Mutating a nanobody against SpoVG

The target, the putative septation protein SpoVG from Bacillota: MNITDVRIRKVETDNRMKAIASITLDDCFVIHDLRVIQGDEHLFVAMPSRKTSTGEFKDIAHPINHDTRKELEQFVIKAYEEAE

The starting nanobody: EVQLVESGGGLVQAGGSLRLSCAASGFTSNILKTDWYRQAPGKQRVVVASIFKDGDTNYSNSVKGRFTISRDNAKNTVYLQMNSLKPEDTAVYYCAAYVRVSSSYFRAYWGQGTQVTVSS

The site combined a target strand (T4 to I8) with a helix and tail (Q74 to E84). The binder's CDR3 paired with the strand, while CDR1 and CDR2 met the helix. Numbering is sequential along each chain, not by an antibody scheme, and every mutation is on the binder. All structures and outcomes here were computed, and none was tested experimentally.

The first step was K33F/A108L. K33 in CDR1 grazed target F75, and A108 in CDR3 lay against target T4, sharing a backbone hydrogen bond. In the prediction, this variant looked like a much worse binder than the start. It had no reliable pose. Added bulk may have crowded either spot.

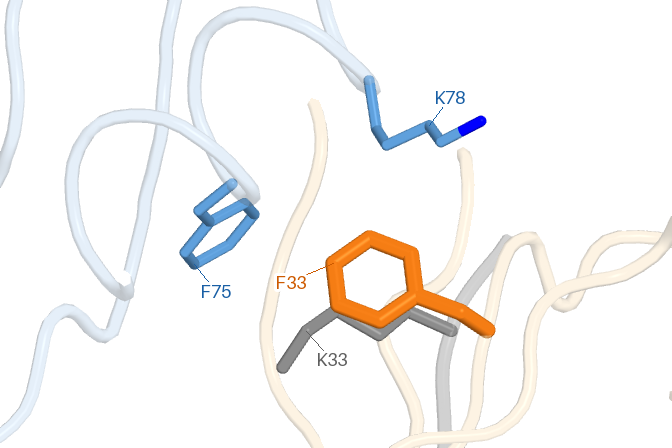
K33F near target F75 and K78, with the old side chain gray, the new one orange and target residues blue. Dashes in these pictures mark polar contacts in a single prediction; the discussion ignores those that don't recur across predictions.

Next came F52M/F106W. F52 in CDR2 rested on target Q74 and K78, while F106 in CDR3 sat against target A79, E82 and A83 and bonded to the V6 backbone. My read of the prediction: probably a large loss in affinity. No clear binding mode emerged. Tryptophan may have been too big, though methionine could share the blame.

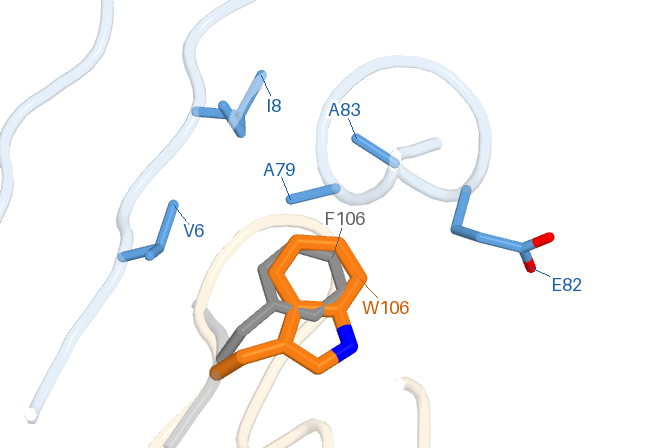
F106W with target V6, I8, A79, E82 and A83.

S103G/F106Y changed the same phenylalanine plus a CDR3 serine whose backbone bonded to target E84. Predicted association was disfavored relative to the running best. Y106 added hydrogen bonds to the target backbone at A79 and A83, but G103 lost the E84 bond. Burying a hydroxyl may have cost more than it returned, although the mutations were not separated.

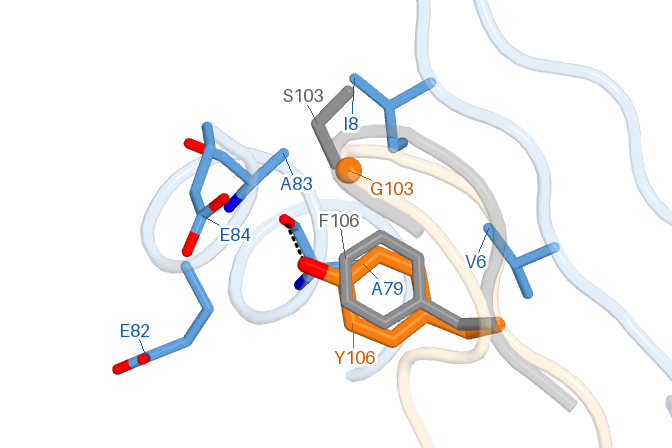
F106Y and S103G with target V6, I8, A79 and E82 to E84.

R100V replaced a CDR3 arginine that hydrogen-bonded to the backbone of target E82 and leaned on E84. Binding-wise, the variant was predicted to be impaired. Its placement was uncertain, but a short, nonpolar valine could not supply that bond.

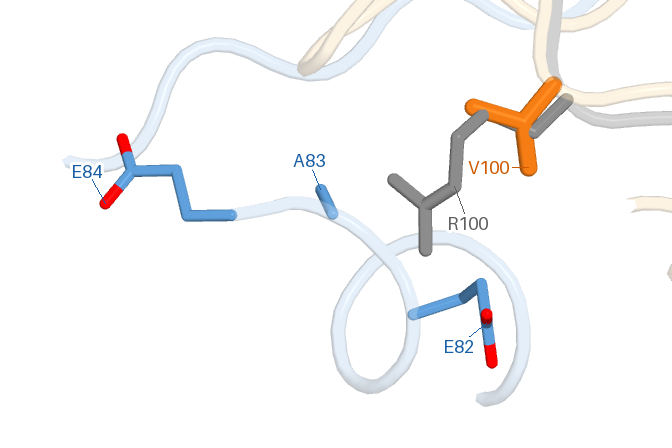
R100V beside target E82, A83 and E84.

N58R altered a CDR2 asparagine that touched and hydrogen-bonded to target Q74. The modelled grip neither tightened nor loosened appreciably. Arginine only brushed Q74, suggesting that the original bond contributed little. N58 stayed.

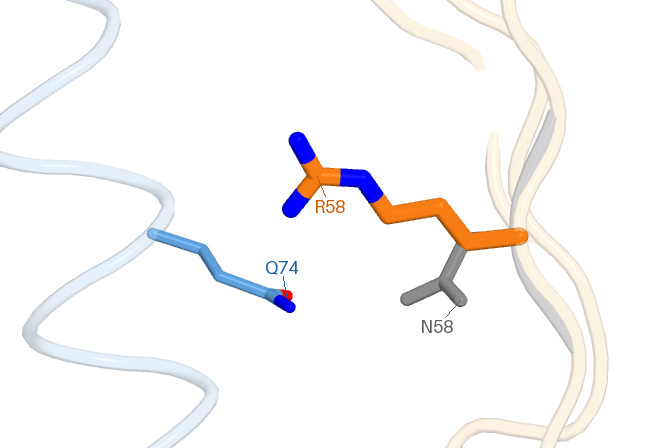
N58R near target Q74, with the old binder laid onto the new pose.

R100F put a ring in place of the arginine contacting target E82 and E84. As modelled, it looked like a far worse binder than the running best. With no dependable pose, I can only infer that bulk was no substitute for arginine's charge and hydrogen bonding at this acidic tail.

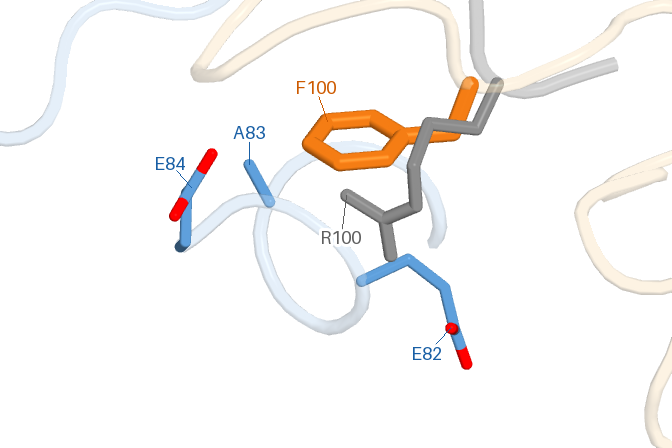
R100F beside target E82, A83 and E84.

S104Y enlarged a CDR3 residue paired backbone to backbone with target I8. My read of the computed result: probably a loss in affinity. Tyrosine kept that bond and added packing against target I8 and E84, so the contacts do not explain the loss.

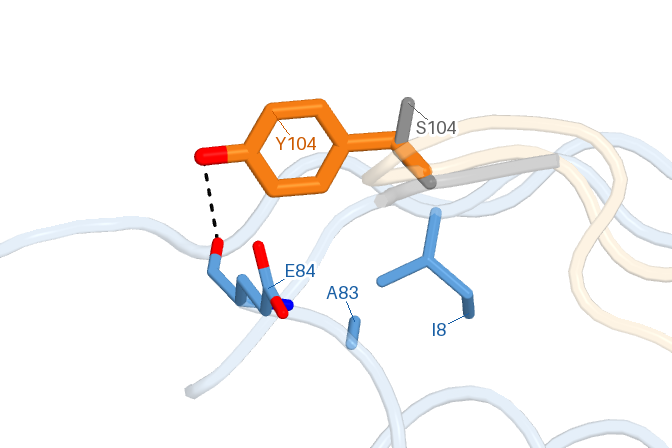
S104Y with target I8, A83 and E84.

F106L removed the ring lying against target A79, E82 and A83. Computed association was strongly disfavored relative to the running best. The binder found no convincing position, perhaps because the smaller, branched leucine could not fill the space between strand and helix.

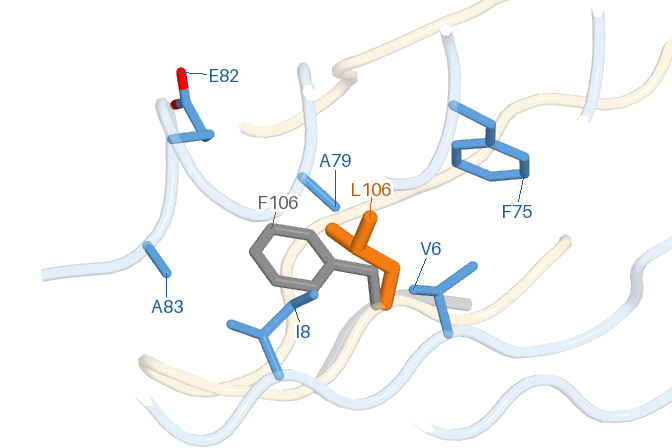
F106L with target V6, I8, F75, A79, E82 and A83.

S104G/A108P changed the CDR3 residues whose backbones bonded to target I8 and T4, respectively. Predicted binding improved, and this became the running best. G104 kept its bond, while proline, which has no backbone NH, only skimmed T4. Binder L32 gained packing on target F75 and A79, and binder R45 gained a hydrogen bond to target N2. Meanwhile, binder S103 lost its bond to target E84, and binder R107 its salt bridges to target D5 and D27. Glycine's freedom or proline's stiffness may have seated the loop better, but neither was tested alone.

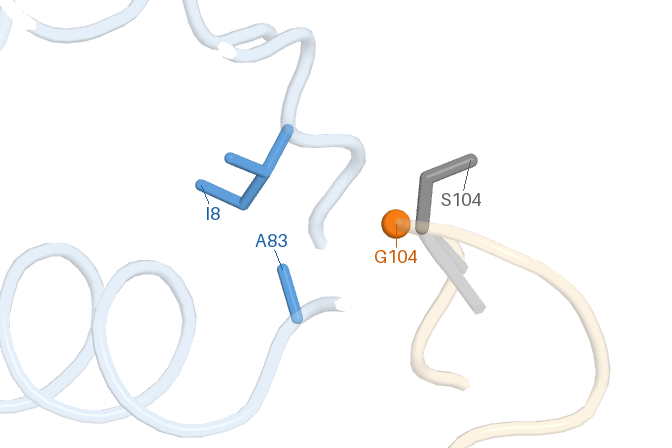
S104G near target I8 and A83.

On that background, F52W enlarged a ring that now touched target Q74, F75 and K78. The predicted grip tightened, and the mutation was carried forward. Tryptophan met the same residues, probably covering more of the helix, although the bond from binder R45 to target N2 disappeared.

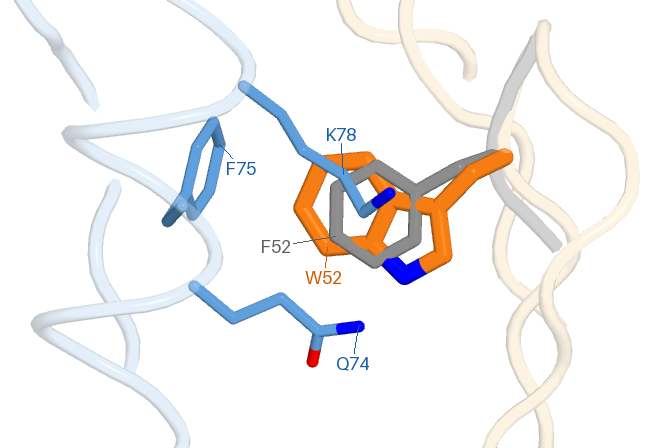
F52W against target Q74, F75 and K78.

W52D/R100K replaced both that tryptophan on the helix and the arginine at target E82 and E84. The variant looked like a much worse binder than the running best in the prediction. No trustworthy pose resulted. Losing the aromatic surface could account for this, as could lysine's more limited hydrogen bonding.

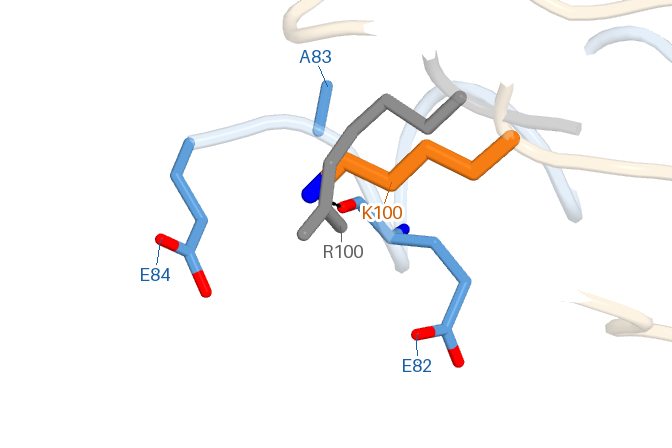
R100K beside target E82, A83 and E84.

S103G/Y105R followed. S103 by then made only glancing contact with target E84, while Y105 in CDR3 lay across target D5 and R7 and hydrogen-bonded to D5. My read of the prediction: probably a gain in affinity, and both mutations joined the running best. G103 restored the backbone bond to E84, and R105 formed a salt bridge with D5 despite the nearby positive charge of R7. Either could have helped, and S103G had earlier been part of a losing pair.

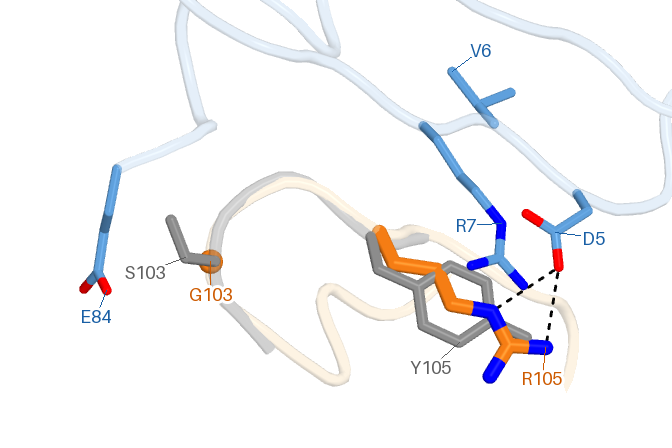
Y105R and S103G with target D5, V6, R7 and E84.

W52F returned the original ring to the position covering target Q74, F75 and K78. The computed grip loosened sharply. The binder shifted, leaving F52 without a consistent contact. Tryptophan seemed to anchor this version, though the contacts do not explain why phenylalanine had held its place in earlier ones.

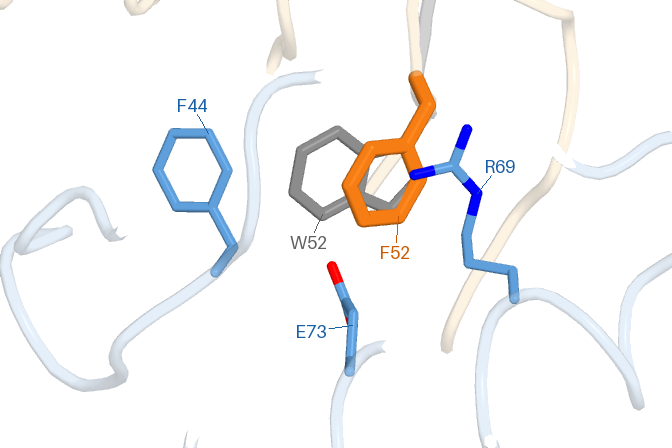
W52F with target F44, R69 and E73, the old binder laid onto the new pose.

In Y98A/G103I, the CDR3 tyrosine had touched target F75 and hydrogen-bonded to the I3 backbone, and the glycine had bonded to target E84. Modelled association was disfavored relative to the running best. A98 still reached F75, but both bonds were gone. A new backbone bond from binder G104 to target A83 apparently did not compensate.

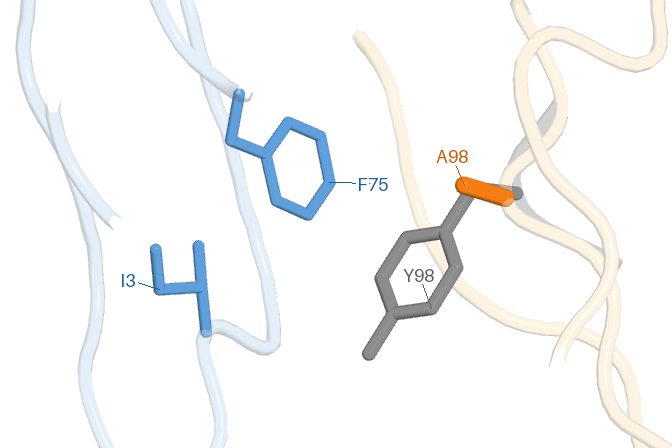
Y98A with target I3 and F75.

D56N neutralized a CDR2 aspartate that lay against target K78 in a salt bridge. Binding-wise, the prediction was impairment. Asparagine made only faint contact with target Q74 and K78. Since the two side chains are nearly the same size, charge was the likely cause.

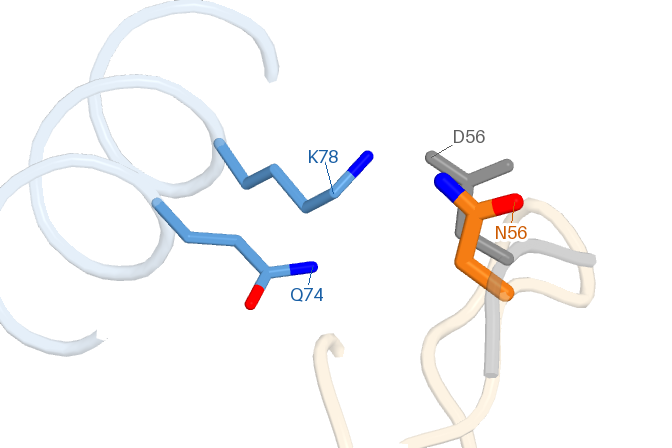
D56N near target Q74 and K78.

F106M put a flexible chain where the ring met target A79, E82 and A83. The modelled variant looked like a far worse binder than the running best. Its pose was unresolved, suggesting that hydrophobicity alone could not replace a flat, rigid ring.

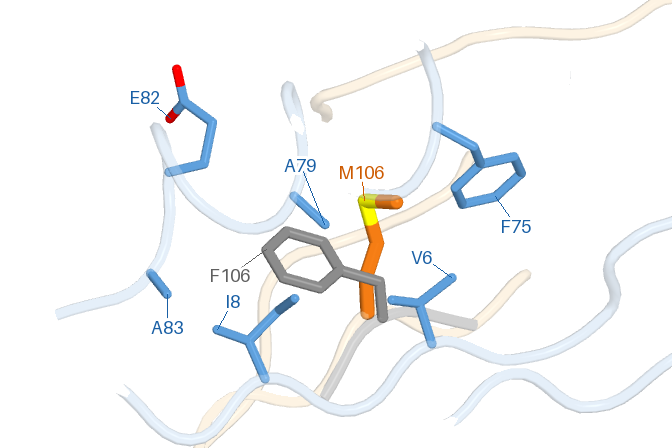
F106M with target V6, I8, F75, A79, E82 and A83.

The best design overall carried F52W/S103G/S104G/Y105R/A108P, had a confidently modelled interface, and was predicted to bind far better than the start: EVQLVESGGGLVQAGGSLRLSCAASGFTSNILKTDWYRQAPGKQRVVVASIWKDGDTNYSNSVKGRFTISRDNAKNTVYLQMNSLKPEDTAVYYCAAYVRVSGGRFRPYWGQGTQVTVSS

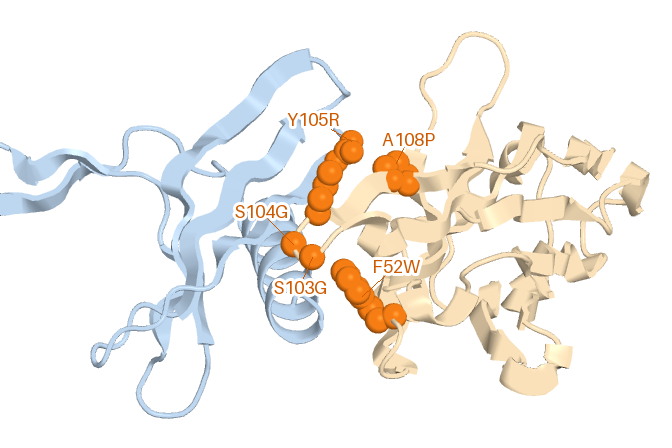
The final complex, with the target pale blue, the binder pale orange and side chains that differ from the start as orange spheres.

For this target, the predictions favor a CDR3 that pairs with the strand and places phenylalanine at binder position 106, against target A79, E82 and A83. Along the helix, they favor tryptophan at binder 52 and a negative charge at 56 facing target K78, while 58 seems more forgiving. The acidic tail is best met by arginine at binder 100. On the weaker evidence of paired mutations, they also favor binder glycines at 103 and 104, proline at 108, tyrosine at 98, and arginine at 105 opposite target D5.

The predictions argue against replacing binder F106 or R100, shrinking W52, neutralizing D56 or putting a bulky ring at 104, and more tentatively against large hydrophobic residues at 33, 103 and 108. They also caution against judging by contacts alone, since one variant gained packing and fared worse, while another gave up salt bridges and fared better.